The target is a type II toxin-antitoxin system toxin of the RelE/ParE family, from Prevotellaceae.

Target sequence: MKNWNAEYEKIRHRLEMMPTGYPFVPELQKWQKYRGAIIMKNFKIIYFYDEDSNLVRIVDLWDMRQDPRKLNMRARRIERKEYH

The site spans an N-terminal helix, an exposed strand beside a hydrophobic patch, and a basic helical region near the C-terminus. The starting design, an 82-residue minibinder, pairs a strand with the target's strand, lays a helix over the patch and extends an acidic loop toward the basic region.

Starting sequence: SEEERLERAIAELEEIERELESGERDEIPPVELPSANGRGGRPRFALRDDPDADDPMSKEDALLAVRMFKHHAKRELEEARQ

In silico complex, binder last:
């Protein structure tokens, strides 16, 4: 936990200063909104930034060793729900 | 007040953590964390798993996320009390 907390604090600080400071997730590029911050080597914090509401929404803690098609399916379901 | 918002957010995260540990809950519900600087132009933060997902975040990954958010909120509360 200690290293996870320290790395998250750095990511949180950067997001507070620059919500768009992390690159887009290549597997989710068609949505043009999901970004990822690498944490603890093999994971990504997946989030998007809603500029109109000034909101960073963290949607997943993604283990990069998994099939990236699973991440795309999760994002598709998130998109469908938010439009309802 | 900022302290009250942080205390409520921490209590909510602690409840979510207990529910995940016990198995009463399989997924993180929507939760919004207050910003320590709420009106200083800094963004609001929220955490949400997809409750309709066929492949939700694993229990261990969900607990990691909740614990990281709780740790951050506790640090902000400590600063707000100074």
């Amino acid at each position: 936990m200690k290293n996870w907390n320290a790395e998250y604090e750095k990511i949180r600080h950067r997001l507070e200063m620059m919500p768009t400071g992390y690159p887009f997730v290549p597997e989710l590029q068609k949505w043009q909104k999901y970004r990822g911050a690498i944490i603890m080597k093999n994971f990504k914090i997946i989030y998007f930034y809603d500029e109109d509401s000034n909101l960073v929404r963290i949607v997943d803690l993604w283990d990069m060793r998994q099939d990236p098609r699973k991440l795309n399916m999760r994002a598709r379901r998130i998109e469908r729900k938010e439009y309802h | 007040s900022e302290e009250e918002r942080l205390e409520r957010a921490i209590a909510e995260l602690e409840e979510i953590e207990r529910e995940l540990e016990s198995g009463e809950r399989d997924e993180i519900p929507p939760v919004e964390l207050p910003s320590a600087n709420g009106r200083g132009g800094r963004p609001r933060f929220a955490l949400r798993d997809d409750p309709d997902a066929d492949d939700p975040m694993s229990k261990e990954d969900a607990l990691l996320a909740v614990r990281m958010f709780k740790h951050h909120a506790k640090r902000e509360l400590e600063e707000a009390r100074q």

All complexes here are modeled, and the binding outcomes drawn from them are predictions rather than measurements. Every change is to the binder, and each variant is made from, and compared with, the best design so far.

## Variant 1: positions 52 and 64

The changes are Asp52 to Glu and Leu64 to Ala. Loop residue Asp52 forms a salt bridge with target Lys81, while helical Leu64 rests on target Trp4 and Leu61. The variant scores far below the starting design and yields no reliable pose. Lost hydrophobic bulk at position 64 is a plausible cause, though neither change is tested alone.

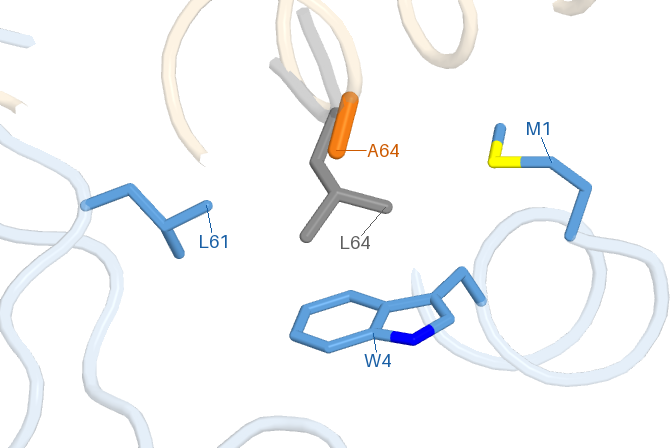
Leu64 to Ala, overlaid on the earlier pose near target Met1, Trp4 and Leu61, with the old side chain gray, the new one orange and target residues blue. Throughout, dashed lines are the polar contacts of just the one model drawn; the text follows the consensus of the predictions, so the two can differ.

## Variant 2: positions 57 and 71

Met57 to Ile alters a loop residue lying against target Asp60 and Leu61, and His71 to Asn a helix residue touching target Asn5. Predicted binding is much worse. Asn71 hydrogen bonds to target Asn5, but Ile57 only grazes target Asp60 and Arg74, so the shorter, branched side chain may fill its space poorly.

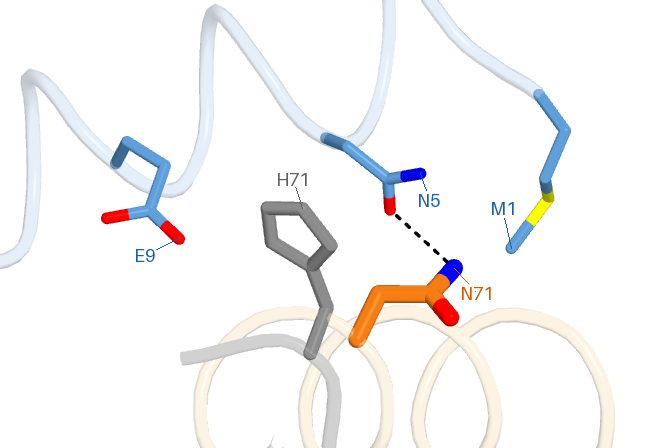
His71 to Asn beside target Met1, Asn5 and Glu9.

## Variant 3: positions 55 and 75

Asp55 to Gln and Arg75 to His replace two salt-bridging residues: the aspartate pairs with target Lys70 and Arg74, the arginine with target Glu9. The calculation strongly favors this variant, and both changes are carried forward. Gln55 merely brushes target Arg74, and His75 target Glu9 and Arg12, while binder Asp50 gains a hydrogen bond to target Tyr34. These contacts hardly explain the gain, although removing a positive charge near target Arg12 may help.

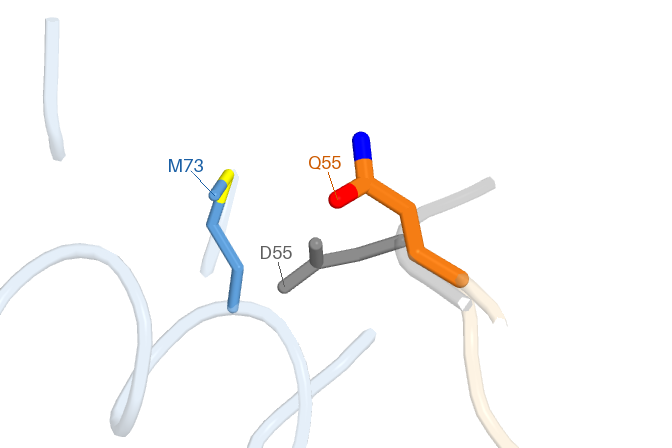
Asp55 to Gln near target Met73, with the old binder overlaid on the new pose.

## Variant 4: position 57

The single change is Met57 to Tyr, where the methionine now contacts target Asp60. The result is a much poorer predicted binder. Tyr57 lies against target Arg74 instead, and binder Asp50 loses its contacts with target Tyr34 and Val59. In this version of the loop, the ring seems to be accommodated at its neighbors' expense.

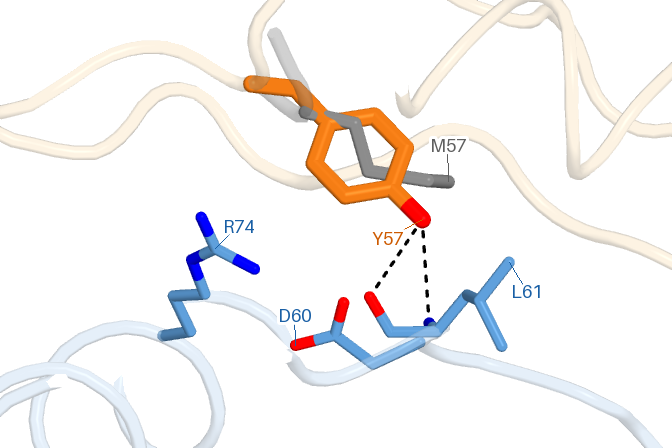
Met57 to Tyr near target Asp60, Leu61 and Arg74, with the old binder overlaid on the new pose.

## Variant 5: positions 64 and 68

Leu64 to Pro and Met68 to Leu both fall in the helix. Leu64 covers target Met1, Trp4 and Leu61, and Met68 meets target Trp4, Tyr8 and Ile45. The variant is predicted to bind far worse, with no dependable placement on the target. Proline lacks the amide hydrogen a helix needs and probably distorts this hydrophobic face, but Leu68 may also contribute.

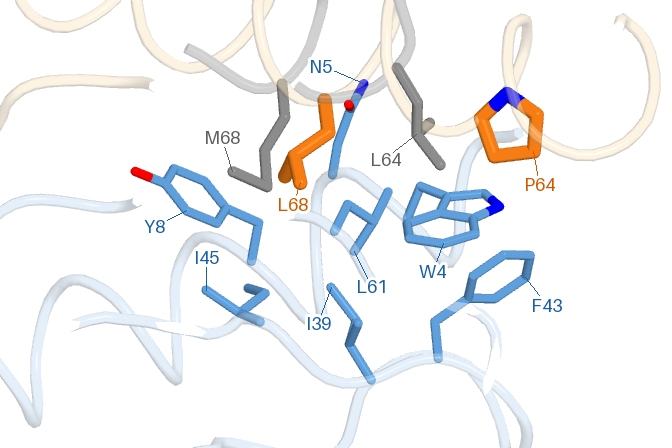
Leu64 to Pro and Met68 to Leu near target Trp4, Tyr8, Ile45 and Leu61.

## Variant 6: positions 47, 48 and 55

This variant combines Leu47 to Gln, Arg48 to Asn and Gln55 to Gly. On the strand, Leu47 contacts target Ile58, while Arg48 pairs with that residue's backbone and leans on target Arg57; Gln55 just reaches target Arg74. It scores far below the best design so far, and its pose is uncertain. Possible causes include a polar group against the isoleucine, asparagine's weak preference for strands and a looser loop.

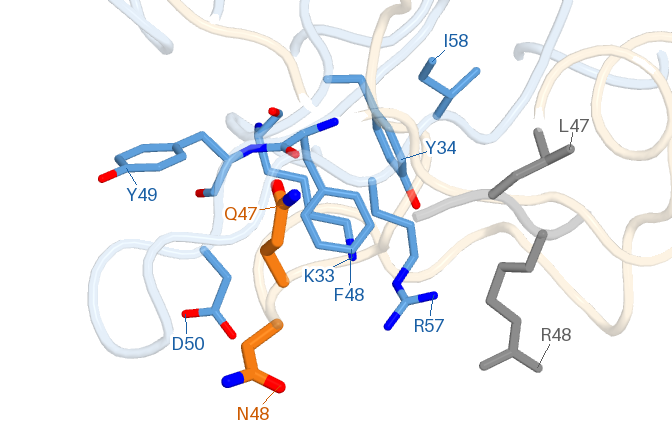
Leu47 to Gln and Arg48 to Asn, overlaid on the earlier pose near target Tyr34, Arg57 and Ile58.

## Variant 7: position 71

His71 to Ala removes a ring that touches target Asn5 and hydrogen bonds to target Glu9. The calculation strongly disfavors it and finds no trustworthy pose. Because the change stands alone, the histidine's combination of packing and hydrogen bonding appears important for seating the helix.

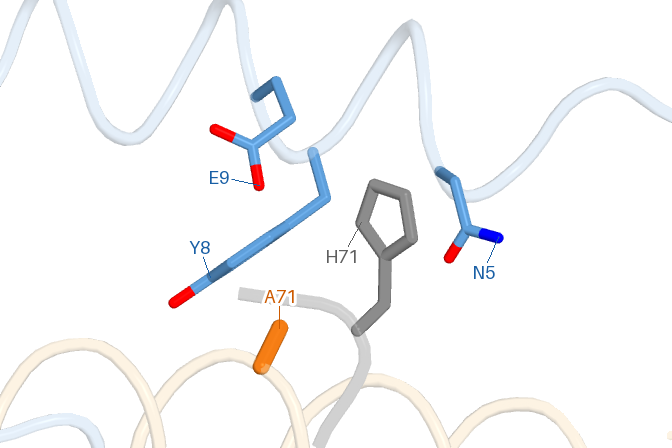
His71 to Ala beside target Asn5, Tyr8 and Glu9.

## Variant 8: positions 49, 55 and 57

The changes are Asp49 to Met, Gln55 to Asp and Met57 to Tyr. Asp49, on the strand, skims target Val59, Gln55 skims target Arg74, and Met57 contacts target Asp60. The variant is predicted to bind better and becomes the best design so far. Met49 lies on target Asp60, Asp55 regains salt bridges with target Lys70 and Arg74, and Tyr57 hydrogen bonds to target Asp60 and Arg74. Since tyrosine alone is disfavored in variant 4, its value probably depends on its neighbors.

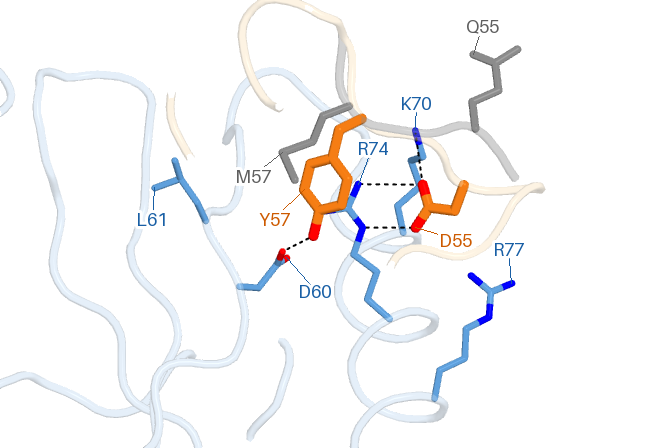
Met57 to Tyr and Gln55 to Asp near target Asp60, Lys70 and Arg74, with the old binder overlaid on the new pose.

## Variant 9: positions 49, 71 and 75

Met49 to Glu accompanies His71 to Asn and His75 to Arg. Met49 touches target Asp60, His71 engages target Asn5, Tyr8 and Glu9, and His75 hydrogen bonds to target Arg12. This is a far poorer predicted binder. Glu49 finds a salt bridge with target Arg57, but both histidine hydrogen bonds disappear, and Arg75 sits against the like-charged target Arg12. Losses along the helix may outweigh the new ion pair.

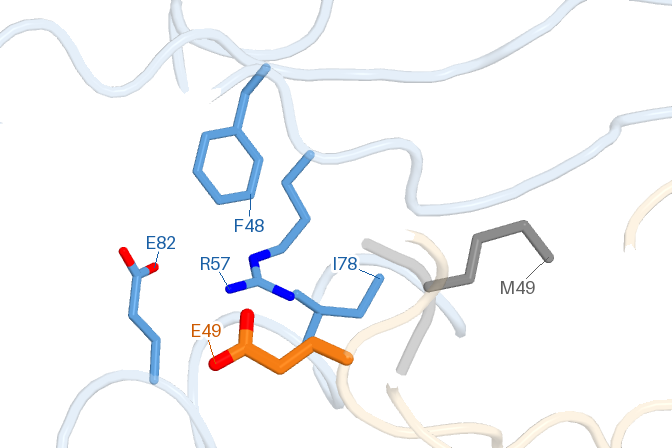
Met49 to Glu near target Phe48, Arg57, Ile78 and Glu82.

## Variant 10: position 49

Met49 to Ala shortens the side chain resting on target Asp60. The variant scores below the best design so far. Ala49 makes only glancing contact with target Val59 and Ile78, and binder Asp52 and Asp55 lose packing against the target's basic helix. Methionine's reach likely helps position the adjoining loop.

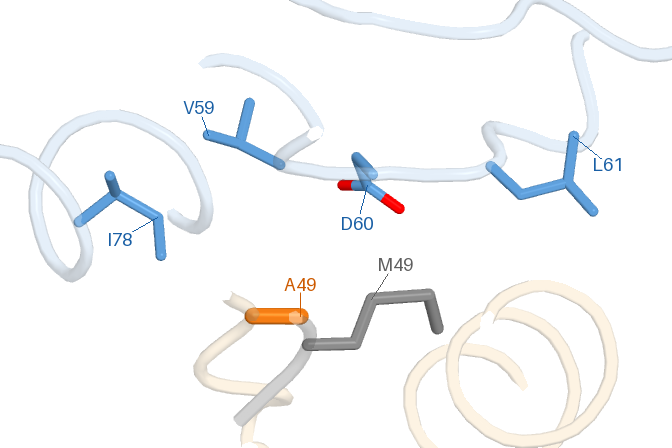
Met49 to Ala near target Val59, Asp60, Leu61 and Ile78.

## Variant 11: positions 44, 61 and 72

Here the changes are Arg44 to Phe, Asp61 to Ser and His72 to Tyr. Arg44 pairs with the target strand and hydrogen bonds to target Ser53, Asp61 abuts target Phe43 and Asp63, and His72 contacts target Arg12 and hydrogen bonds to target Tyr8. Binding is predicted to be much worse. Phe44 keeps the strand pairing without the bond to target Ser53, Ser61 scarcely reaches the target, and Tyr72 only packs against target Tyr8. Any of these losses could be responsible.

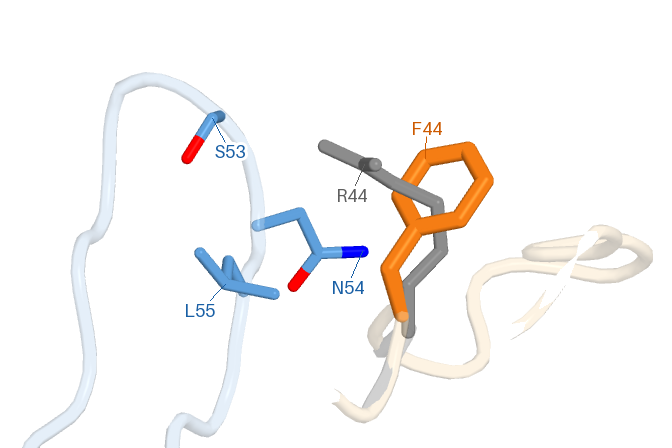
Arg44 to Phe beside target Ser53, Asn54 and Leu55.

## Variant 12: position 49

Met49 to Gln puts a polar side chain of similar length where methionine meets target Asp60. The calculation disfavors the exchange. Gln49 hydrogen bonds to that aspartate, yet binder Asp55 and Tyr57 no longer pack against target Arg74. Together with the alanine result, this suggests that the position needs both length and nonpolar character.

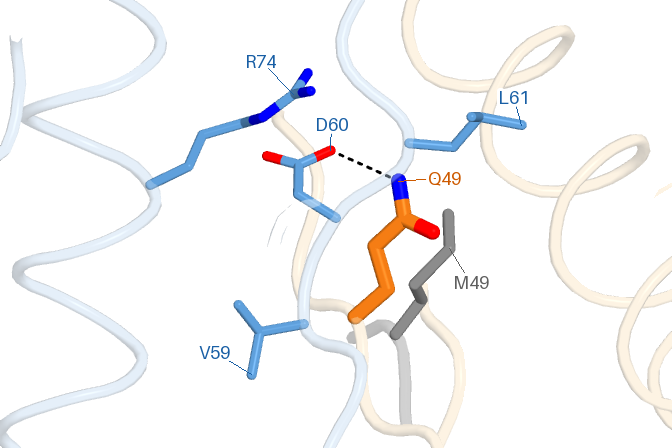
Met49 to Gln near target Val59, Asp60, Leu61 and Arg74.

## Variant 13: position 46

Ala46 to Tyr enlarges a strand residue that touches target Arg57 and pairs with the backbone of target Val56 and Ile58. The variant scores about level with the best design so far and is not kept. Tyr46 preserves the pairing and adds contact with target Leu55, suggesting that the backbone does most of the work here.

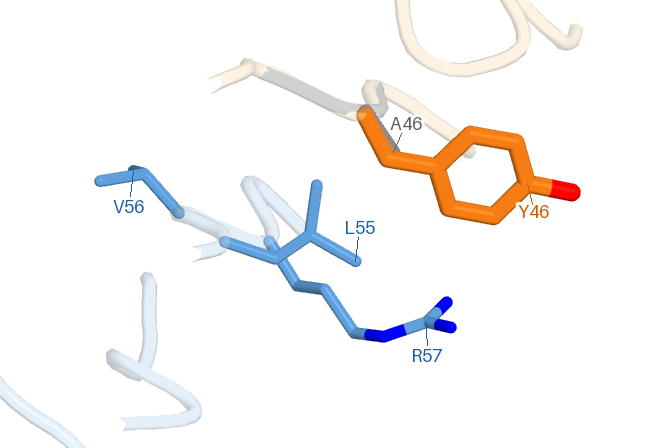
Ala46 to Tyr beside target Leu55, Val56 and Arg57.

## Variant 14: position 68

Met68 to Tyr alters the helix residue nestled among target Tyr8, Ile45 and Leu61. The variant is a poorer predicted binder. Tyr68 reaches target Trp4 and Ile39 but leaves target Ile45. A flexible, nonpolar chain probably fits this hollow better than a rigid ring bearing a hydroxyl.

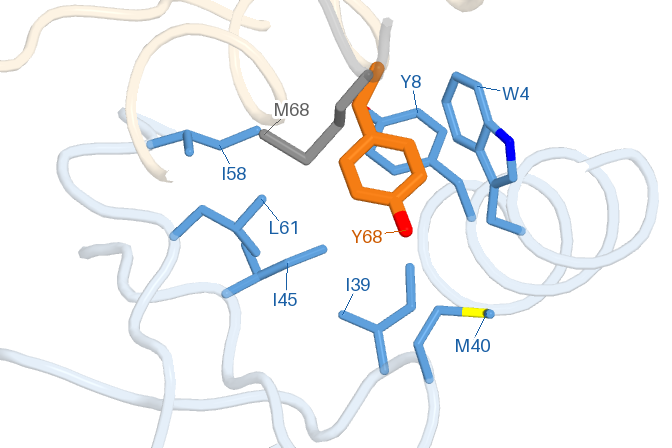
Met68 to Tyr among target Trp4, Tyr8, Ile39, Ile45 and Leu61.

## Variant 15: positions 41, 46 and 47

Gly41 to Ser joins Ala46 to Tyr and Leu47 to Ile. The backbone of loop residue Gly41 bonds to target Asn54, Ala46 pairs with the target strand, and Leu47 contacts target Ile58. The combination scores far below the best design so far. Those contacts survive, but binder Arg42 and Pro43 lose packing on target Glu16 and Pro19, respectively. As Tyr46 alone is neutral, suspicion falls on the other changes; the turn may need glycine's flexibility.

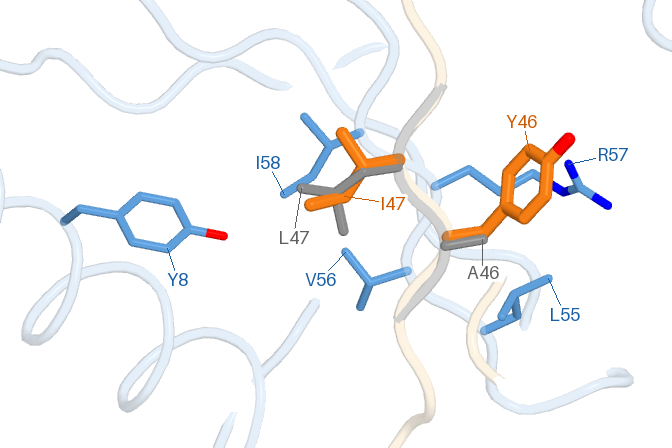
Ala46 to Tyr and Leu47 to Ile near target Tyr8, Leu55, Arg57 and Ile58.

## Variant 16: positions 35 and 55

Both Ser35 to Glu and Asp55 to Glu lie in loops. Ser35 grazes target Leu55, and Asp55 forms salt bridges with target Lys70 and Arg74. Predicted binding is essentially unchanged, and neither change is retained. Glu35 has no persistent partner, while Glu55 trades the bridges for packing on target Lys70 and Met73 and a backbone hydrogen bond with target Arg74. Those bridges therefore seem replaceable.

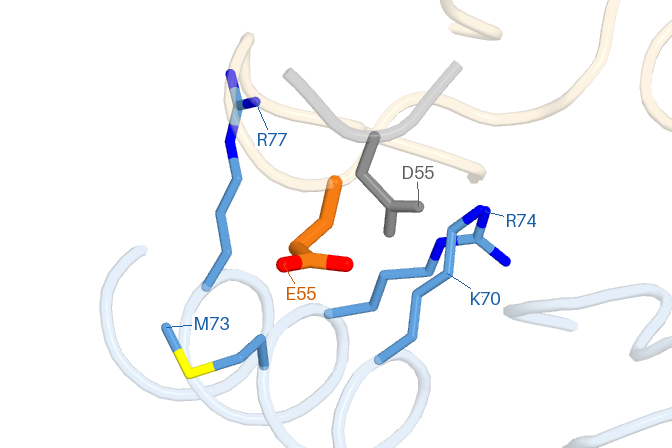
Asp55 to Glu near target Lys70, Met73, Arg74 and Arg77.

## Variant 17: position 61

Asp61 to Thr changes a helix residue that touches target Phe43 and lies near the like-charged target Asp63. The variant is favored by the calculation and is carried forward. Thr61 packs against target Phe43 and Leu61, and binder Met49 now reaches that leucine too. Threonine likely relieves repulsion while offering the patch a methyl group, which the serine of variant 11 lacks.

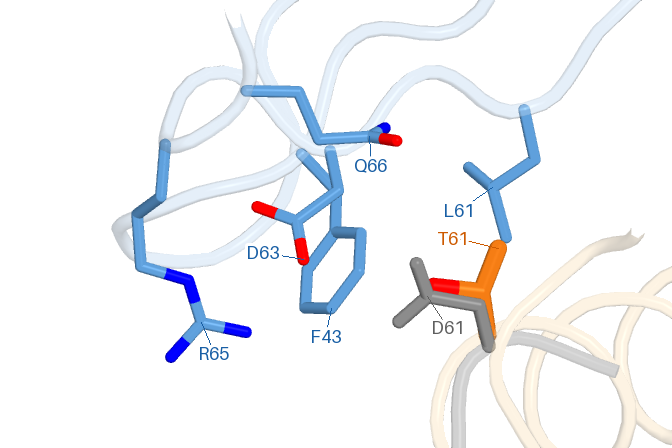
Asp61 to Thr near target Phe43, Leu61 and Asp63.

## Variant 18: positions 50 and 61

The changes are Asp50 to Asn and Thr61 to Met. Loop residue Asp50 has a salt bridge to target Lys81 and a backbone hydrogen bond to target Arg77, while Thr61 contacts target Phe43 and Leu61. The variant is predicted to bind worse. Asn50 keeps the backbone bond but loses the bridge, and Met61 retains only the phenylalanine contact. Either lost charge or a poorer fit could account for this.

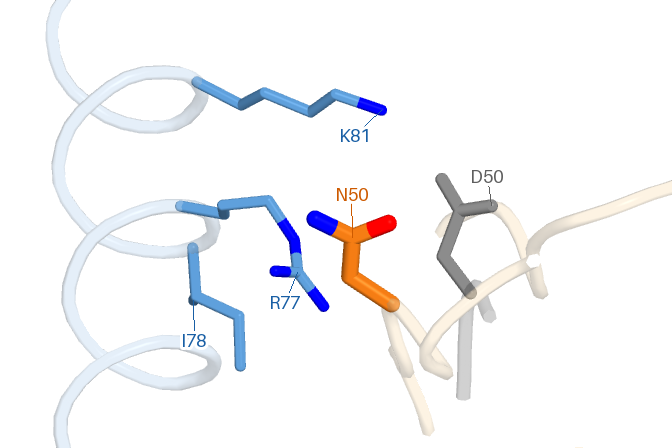
Asp50 to Asn near target Arg77, Ile78 and Lys81.

## Variant 19: positions 41, 52 and 72

Gly41 to Asp is combined with Asp52 to Leu and His72 to Lys. Gly41 bonds to target Asn54, Asp52 forms a salt bridge with target Arg77, and His72 contacts target Tyr8 and Arg12. The variant scores below the best design so far. The pose shifts: Asp41 loses the backbone bond, Leu52 exchanges its ion pair for packing, and Lys72 bridges to target Glu9 but approaches target Arg12. Repulsion there may add to the losses in the loops.

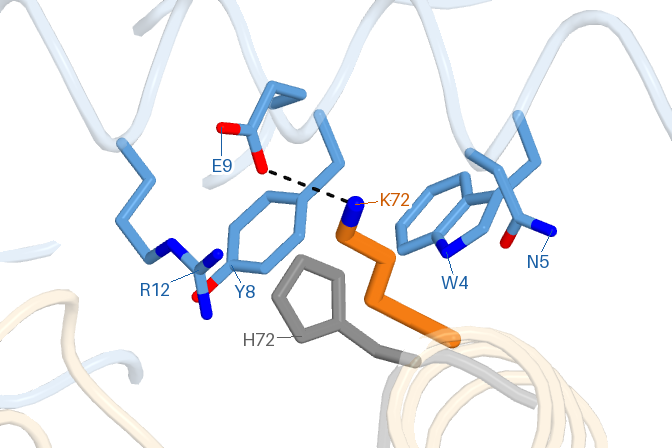
His72 to Lys near target Tyr8, Glu9 and Arg12, with the old binder overlaid on the new pose.

## The resulting design

Variant 17 is the best overall, with a confidently modeled interface and far better predicted binding than the starting design. Its net changes are Asp49 to Met, Met57 to Tyr, Asp61 to Thr and Arg75 to His.

Final sequence: SEEERLERAIAELEEIERELESGERDEIPPVELPSANGRGGRPRFALRMDPDADDPYSKETALLAVRMFKHHAKHELEEARQ

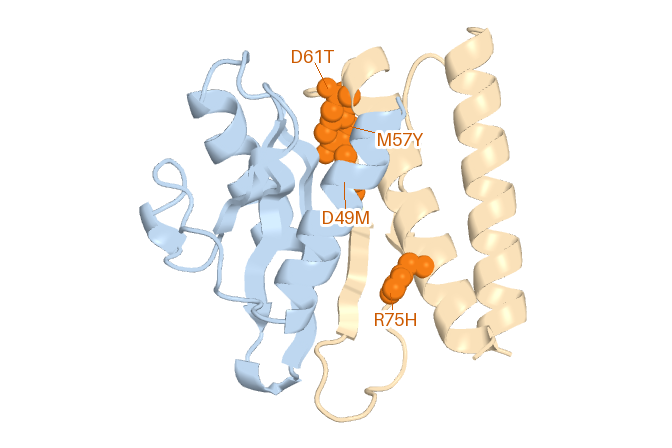
The final complex, with the target pale blue, the binder pale orange and side chains that differ from the start as orange spheres.

The predictions favor a binder whose residues 44 to 48 pair with the backbone of target Asn54, Val56 and Ile58, with glycine retained at 41 and leucine at 47. Extra bulk at 46 brings no gain. Over the hydrophobic patch, from target Trp4 and Tyr8 to Phe43 and Leu61, they favor a compact, uncharged Thr61, a bulky Leu64 and a flexible Met68. Histidines at 71, 72 and 75 suit the mixed charges of target Glu9 and Arg12, although only His71 is tested alone.

Toward the target's basic helix, the preferred arrangement is a long, nonpolar Met49 leading into an acidic loop, with Tyr57 favored only alongside Met49 and Asp55. The calculations argue against trimming positions 49 or 71 to alanine, or placing glutamine at 49, tyrosine at 68 or aspartate at 61. Less directly, they warn against proline in the helix and positive charge beside target Arg12.